# Mutating a minibinder against a type III secretion system chaperone

The target was a type III secretion system chaperone from *Roseibium* sp.

Target sequence: MNSSRAEKLDLLCSETFRLLGSGAATACRDPDIWVLEFETGPPCFLVPVEKTGSFLLTAPVAPLPGHRREALYKLLFLANEQSMTADGVRLGLDGAEGDVTLTVDLGDTDIPPQLFLEALKNFRSLQEIWSTIIVTWQGQETHGGEAAAAVAEPTEWLRI

Starting binder: SFREFFDALFARADEMTPEEIVERIAKYLESQPHVSPRQARIFVRALEPVLDEDFPDFIADFRRRRRRR

Folding the sequences together gives this model.
């Protein structure tokens, strides 16, 4: 990635987060990935695509469950089929046994900060929705209850 | 938040059919300012056939989580 694109993305994040409000979010760059951290809720990641000049928002939303995977795969396939032409939103796996991931292609890096902010808010809403459904879906062995579910949500969104 | 809505909805899941649950989820998502109407429809259309197939297990899992709380 050339330094001009990186500087544009740094500026985009800075301007966008100013619109969110002081201290609401930060971006930390690890040369080729921007880690977006928020005052509340899980982080997500901004990833430039070198070949096309576009960029992606991506984040894990839930661990892959130990059972009832067929129903989950069906849900993911149905969701992807419906969204394939519309929003560039897709669900996937981070490796064969990895987390379920949510990804959106945002196109050109020259996107205005106001449009990026709306895309980011939409992405974070979808992140919460999919995480909630999939975590409940897992039907995992019972454990400490609501406190465990609340703790599991932060744990499932641990920084990568 | 969707989590709060989801928990409240499924606390009364035994009073509703899968179709009623899907309809309430759809209306909630369509009311959210940062979820496009298209994304709300995509989510609901993907969820409906899976809920129809797995609804008893889904409810049983939710009840187990609530009893443990």
């Amino acid at each position: 990635m050339n330094s001009s694109r990186a500087e544009k993305l740094d500026l985009l994040c800075s301007e966008t987060f100013r619109l969110l409000g002081s201290g609401a979010a930060t971006a930390c760059r690890d040369p080729d990935i921007w880690v977006l951290e928020f005052e509340t809720g899980p982080p997500c990641f901004l990833v430039p695509v070198e070949k096309t000049g576009s960029f992606l928002l991506t984040a894990p939303v839930a661990p892959l469950p130990g059972h009832r995977r067929e129903a989950l795969y069906k849900l993911l396939f149905l969701a992807n089929e419906q969204s394939m032409t519309a929003d560039g939103v897709r669900l996937g796996l981070d490796g064969a046994e990895g987390d379920v991931t949510l990804t959106v292609d945002l196109g050109d890096t020259d996107i205005p900060p106001q449009l990026f902010l709306e895309a980011l808010k939409n992405f974070r809403s979808l992140q919460e929705i999919w995480s909630t459904i999939i975590v409940t879906w897992q039907g995992q062995e019972t454990h400490g209850g609501e406190a465990a579910a609340a703790v599991a949500e932060p744990t499932e969104w641990l920084r990568i | 938040s969707f989590r709060e809505f989801f928990d409240a909805l499924f606390a009364r899941a035994d009073e509703m059919t899968p179709e009623e649950i899907v309809e309430r989820i759809a209306k909630y998502l369509e009311s959210q300012p940062h979820v496009s109407p298209r994304q709300a429809r995509i989510f609901v259309r993907a969820l409906e056939p899976v809920l129809d197939e797995d609804f008893p297990d889904f409810i049983a899992d939710f009840r187990r989580r609530r009893r443990r709380r």

All structures and outcomes here were predicted by computation, and no binding was measured.

## F2→L/D61→Y

Binder F2, in helix 1, lay against target I129, T132 and I133 and hydrogen-bonded to E128 through its backbone. Binder D61, in helix 3, formed a salt bridge with target R68 and touched G139.

The variant's predicted affinity came out behind that of the template, the best design so far. No reliable bound structure emerged. A smaller hydrophobic side chain or the lost charge pair could have been responsible.

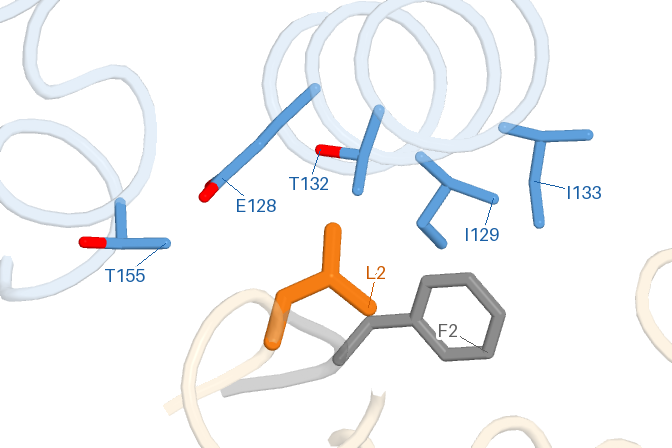
F2→L near target E128, I129, T132 and I133, with the old side chain gray, the new one orange and target residues blue. The close-ups each come from a single predicted structure, whose polar contacts are dashed; the text goes by what most predictions agree on, which may be fewer bonds.

## I21→L/H34→F

Binder I21, in helix 2, had no lasting target contact, while loop residue H34 touched target K121 and made a backbone hydrogen bond to N122. With this pair, the binder ended up binding worse in the prediction and could not be confidently placed. Phenylalanine may have suited those polar neighbors poorly.

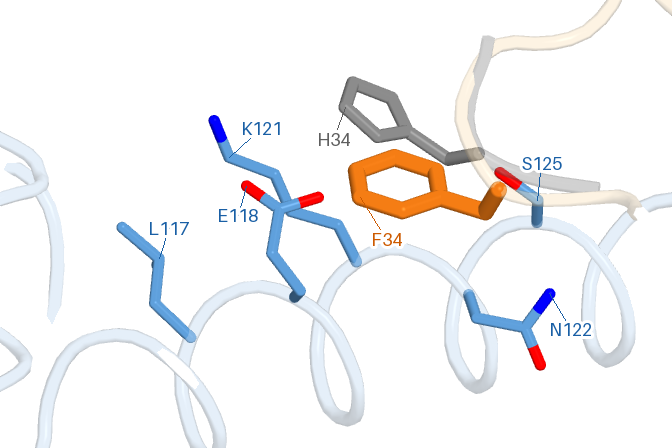
H34→F overlaid on the template's pose, near target K121 and N122.

## E53→P/D57→T

In binder helix 3, E53 formed a salt bridge with target K74, and D57 grazed target R68. The mutations seemed to hurt predicted binding, and the bound arrangement was uncertain. Proline lacks a backbone amide hydrogen and may have disrupted the helix.

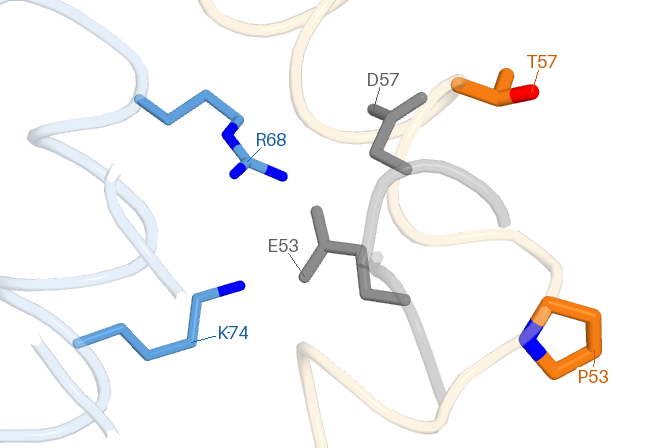
E53→P/D57→T overlaid on the template's pose, near target R68 and K74.

## F6→N

Binder F6, in helix 1, rested on target T132, I133 and T136. For F6→N, computed binding held steady, and the template was kept. The asparagine touched target T132 and hydrogen-bonded to T136, which, with new contacts along binder helix 3, perhaps offset the lost ring.

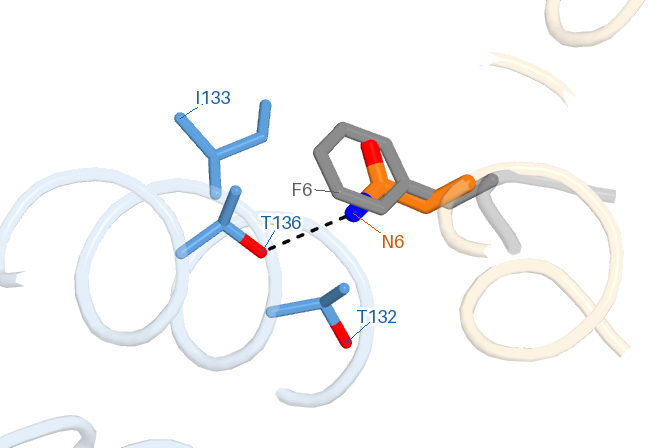
F6→N beside target T132, I133 and T136.

## E53→T/D54→E

Binder E53 paired with target K74, and its neighbor D54 touched target W137. With both mutations included, the binder was predicted to outbind the template, and it became the new template.

T53 gave up the salt bridge, while E54 reached target A71 as well as W137. Glutamate's extra methylene may have improved packing, although neither mutation was tested alone.

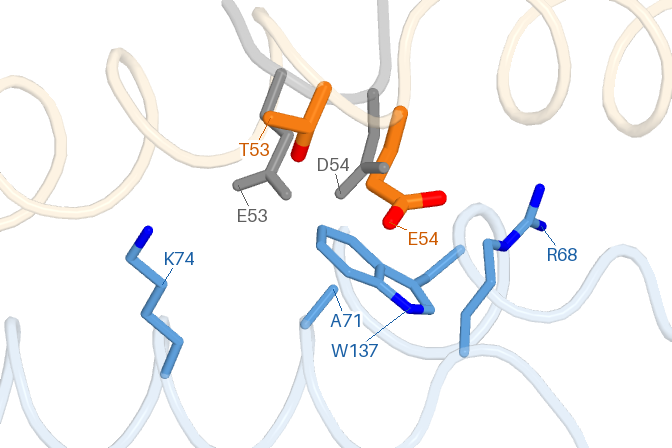
E53→T/D54→E among target R68, A71, K74 and W137.

## F2→L/R38→Q

Binder F2 now contacted target E128 and I129, and R38, in binder helix 3, leaned on target A86. Per the model, the pair probably impaired recognition severely, leaving no dependable complex. Both variants containing F2→L had lost ground, which suggested, without proving, that the ring mattered.

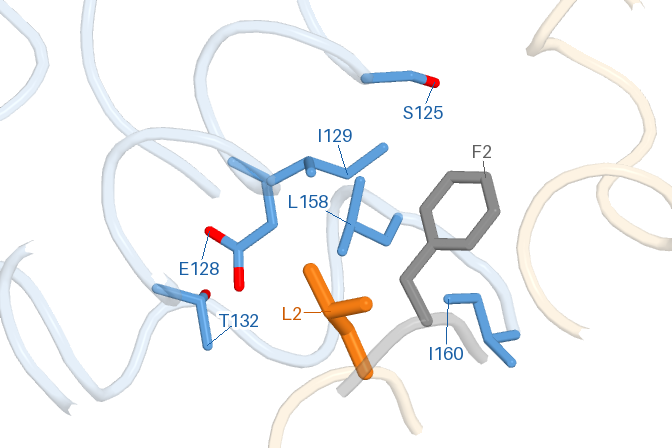
F2→L near target S125, E128, I129 and T132.

## R3→L

Binder R3, in helix 1, made a backbone hydrogen bond to target E128. The variant's modelled affinity came out far behind the template's, with no trustworthy placement. Leucine could make the same backbone bond, so that contact did not explain the loss.

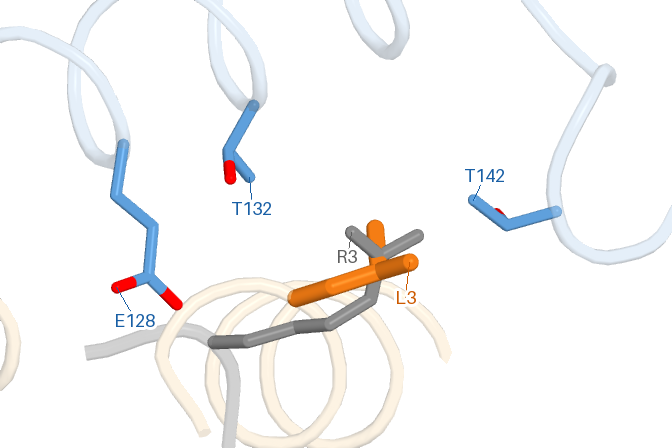
R3→L near target E128 and T132.

## V35→H/R64→S

Binder loop residue V35 brushed target N122, S125 and I129, while R64, in binder helix 3, had no persistent contact. This variant ended up binding far worse in the model, its position unresolved. The larger histidine may have crowded the loop against the target.

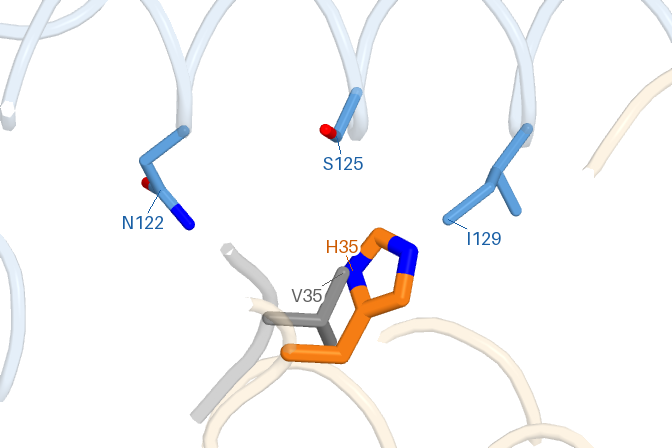
V35→H overlaid on the template's pose, near target N122, S125 and I129.

## L29→I/F43→Y

L29, in binder helix 2, touched target I129. F43, in binder helix 3, sat against target L126, I129, W130 and I133. The pair appeared to hurt predicted binding.

I29 lost its contact, Y43 retained only target L126 and W130, and the backbone bonds from binder F2 and R3 to target E128 disappeared. Tyrosine's hydroxyl may have been unwelcome in this hydrophobic patch, though isoleucine's different branching could also have contributed.

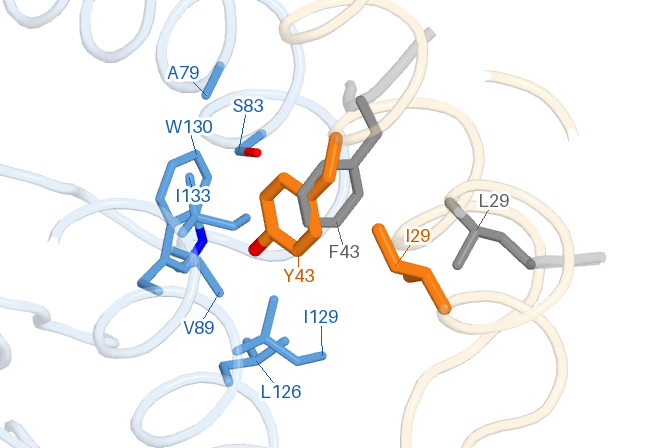
L29→I/F43→Y near target L126, I129, W130 and I133.

## R45→K/L47→A

In binder helix 3, R45 hydrogen-bonded to target Q82, and L47 touched target L75. For this pair, expected binding was much lower, and no convincing complex formed. Alanine may have left a cavity, or the shorter lysine may have missed the hydrogen bond.

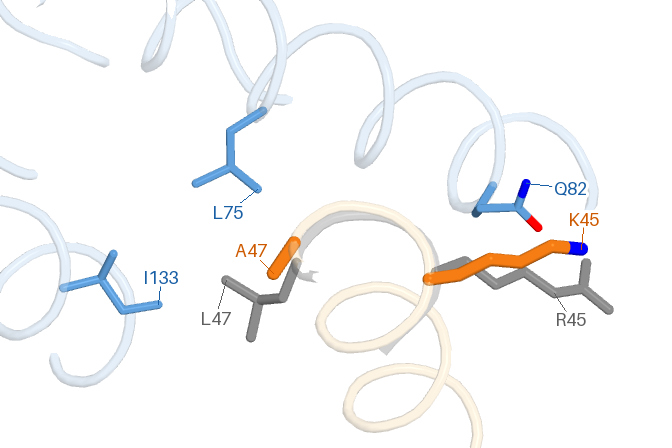
R45→K/L47→A near target L75, Q82 and I133.

## A46→Q

Binder A46, in helix 3, nestled against L78 and A79 on a target helix. With glutamine there, the binder was expected to underperform the template by a wide margin. Its contacts could not be established, but a long polar side chain probably fitted this nonpolar site badly.

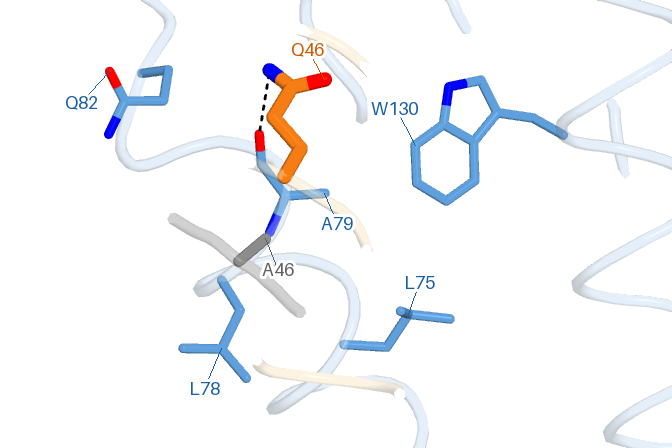
A46→Q among target L75, L78, A79 and W130.

## L29→F/A46→I

Binder L29 met target I129, and binder A46 met target L78 and A79. According to the model, these mutations probably impaired recognition greatly, and no credible placement was found. Both added hydrophobic bulk, and either might have overfilled its site.

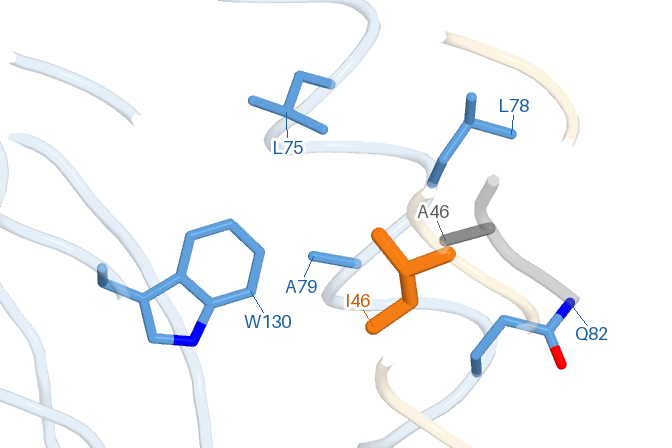
A46→I among target L75, L78, A79 and W130.

## D61→Y

Binder D61 still paired with target R68 and touched G139. Set against the template, the variant's computed affinity came out behind, with an uncertain binding mode. Tested alone, the mutation pointed to the value of a negative charge beside that arginine.

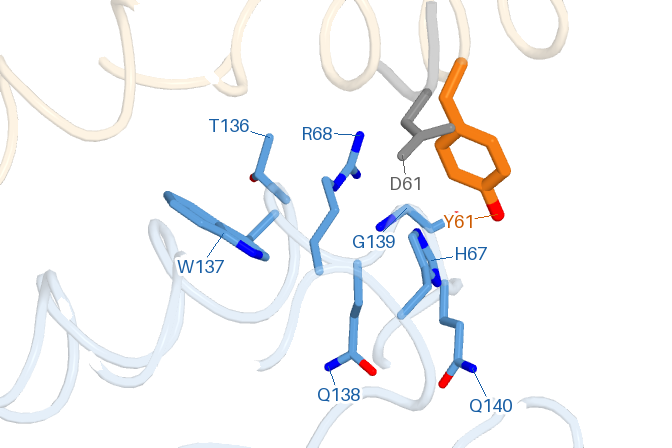
D61→Y overlaid on the template's pose, near target H67, R68, G139 and Q140.

## F43→V

Binder F43 occupied the patch formed by target L126, I129, W130 and I133. With valine, the binder ended up binding better in the prediction, and the mutation was carried forward.

V43 touched just target I129 and W130. Binder R38 gained a hydrogen bond to the backbone of target T85, and binder R45 packed against target Q82. A smaller nonpolar side chain may have let the helix settle more favorably.

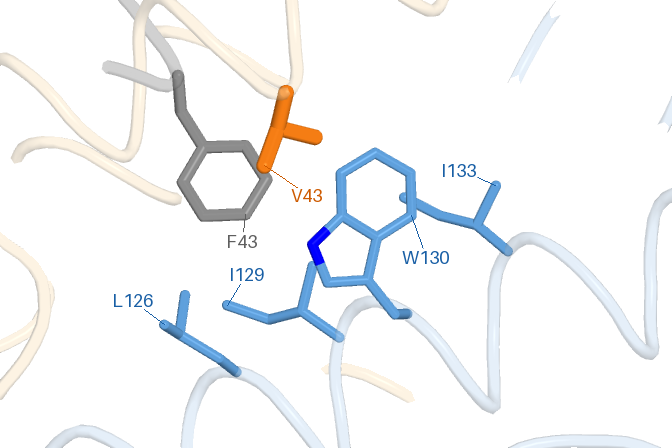
F43→V near target L126, I129, W130 and I133.

## A46→V/P49→V

Binder A46 touched target L78 and A79, and P49, a helical turn along, also touched target L78. The pair seemed to help modelled binding and joined the template.

Both valines kept those contacts, and V46 also reached target W130. Binder S1 gained a hydrogen bond to target E128, while binder V50 lost touch with target K74. V46 may have filled spare room, or removing proline may have steadied helix 3.

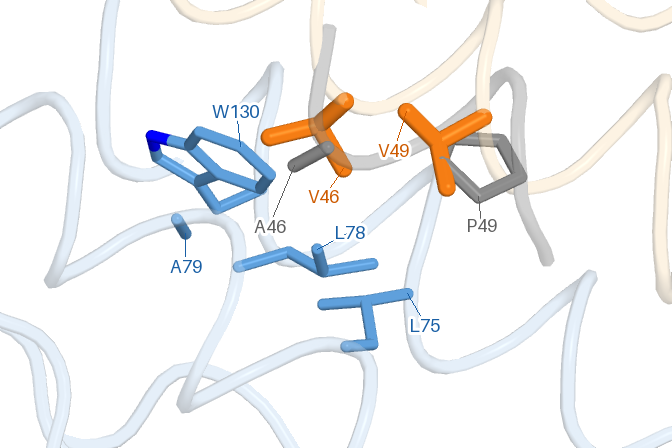
A46→V/P49→V near target L75, L78, A79 and W130.

## R3→Q/V46→Y

Binder R3 bonded to target E128 and touched T132, while binder V46 met target L78, A79 and W130. For this variant, predicted binding was far lower.

Q3 kept only the backbone bond. Y46 contacted target L75, W130 and I133, leaving L78 and A79. The ring was probably too large for valine's site, though R3→Q may have shared the blame.

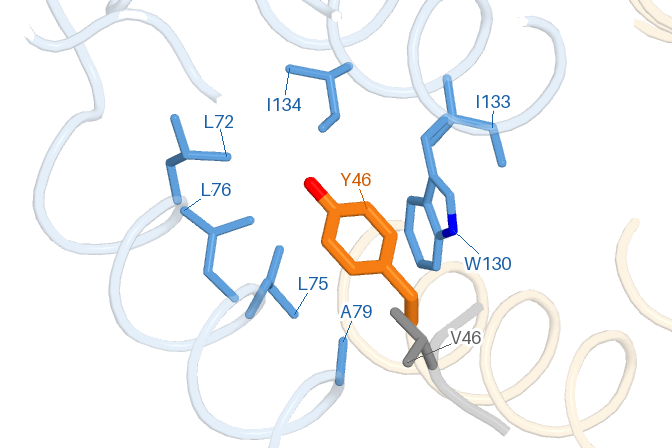
V46→Y near target L75, A79, W130 and I133.

## V46→Q

Binder V46 lay against target L78, A79 and W130. As long as it carried V46→Q, the binder was predicted to fall far short of the template. No reliable complex resulted, again suggesting a cost to burying a long polar side chain here.

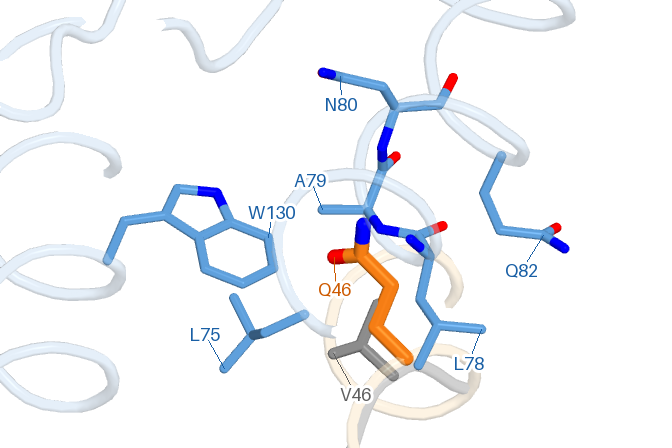
V46→Q overlaid on the template's pose, near target L78, A79 and W130.

## H34→N/R64→A

Binder H34 contacted target K121 and N122, whereas binder R64 had no stable partner. Per the model, the pair probably enhanced recognition, and both mutations entered the template.

N34 preserved histidine's contacts, and A64 settled against target G139 and Q140. Binder D61 gained a hydrogen bond to target Q140, although binder R38 lost its bond to target T85. Trimming arginine may have let the end of helix 3 approach more closely, but the two effects were not separated.

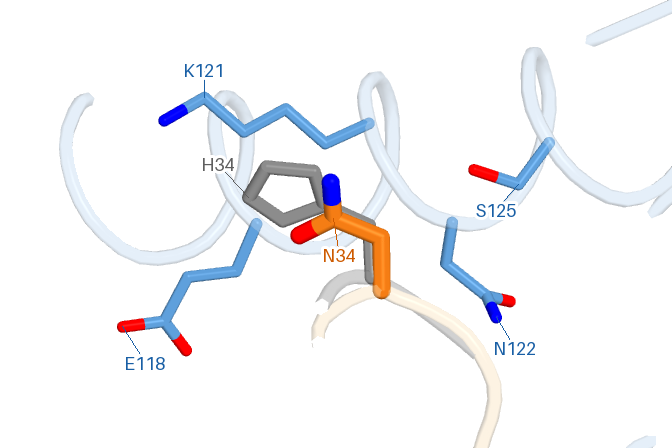
H34→N near target E118, K121, N122 and S125.

## V46→Q/R65→V

Binder V46 now touched target L75, L78, A79 and W130, and R65, late in binder helix 3, touched target V135. The variant's predicted affinity came out far behind the template's, without a well-defined pose. Glutamine's earlier showings made it the likelier cause.

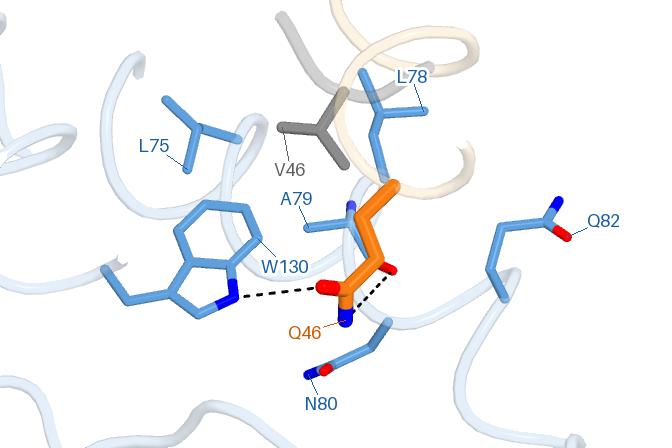
V46→Q among target L75, L78, A79 and W130.

## The final design and what the predictions favored

The best design carried H34→N/F43→V/A46→V/P49→V/E53→T/D54→E/R64→A. It had a confidently modelled interface and was predicted to bind far better than the starting binder.

Final binder: SFREFFDALFARADEMTPEEIVERIAKYLESQPNVSPRQARIVVRVLEVVLDTEFPDFIADFRARRRRR

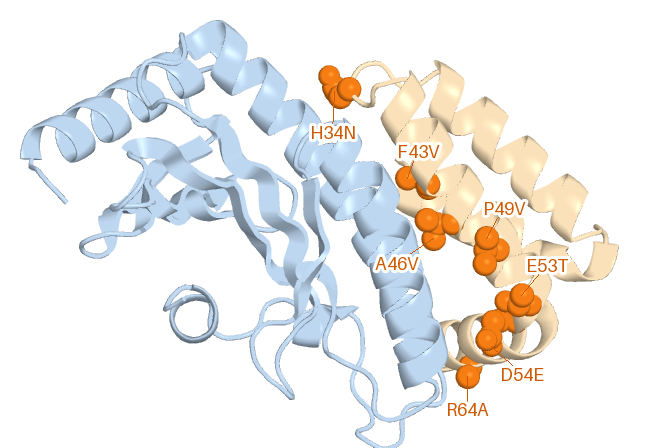
The final complex, with the target pale blue, the binder pale orange and the mutated side chains as orange spheres.

The predictions favored compact hydrophobic side chains at the center of binder helix 3. V43, V46, L47, V49 and V50 covered target L75, L78, A79, I129, W130, I133 and W137. Binder F2 and L29 extended this packing over target I129, and binder F58 over target T136 and W137.

Polar contacts bordered this core. The binder's first three residues hydrogen-bonded to target E128, binder N34 and Q39 to target N122, and the acidic binder residues E54 and D61 paired with target R68. A small residue at binder position 64 fitted beside target G139 and Q140.

On the binder, the predictions argued most directly against glutamine at 46, leucine at 3 and tyrosine at 61. Paired mutations also cautioned, less conclusively, against leucine at 2, tyrosine at 43, proline at 53, and isoleucine or tyrosine at 46.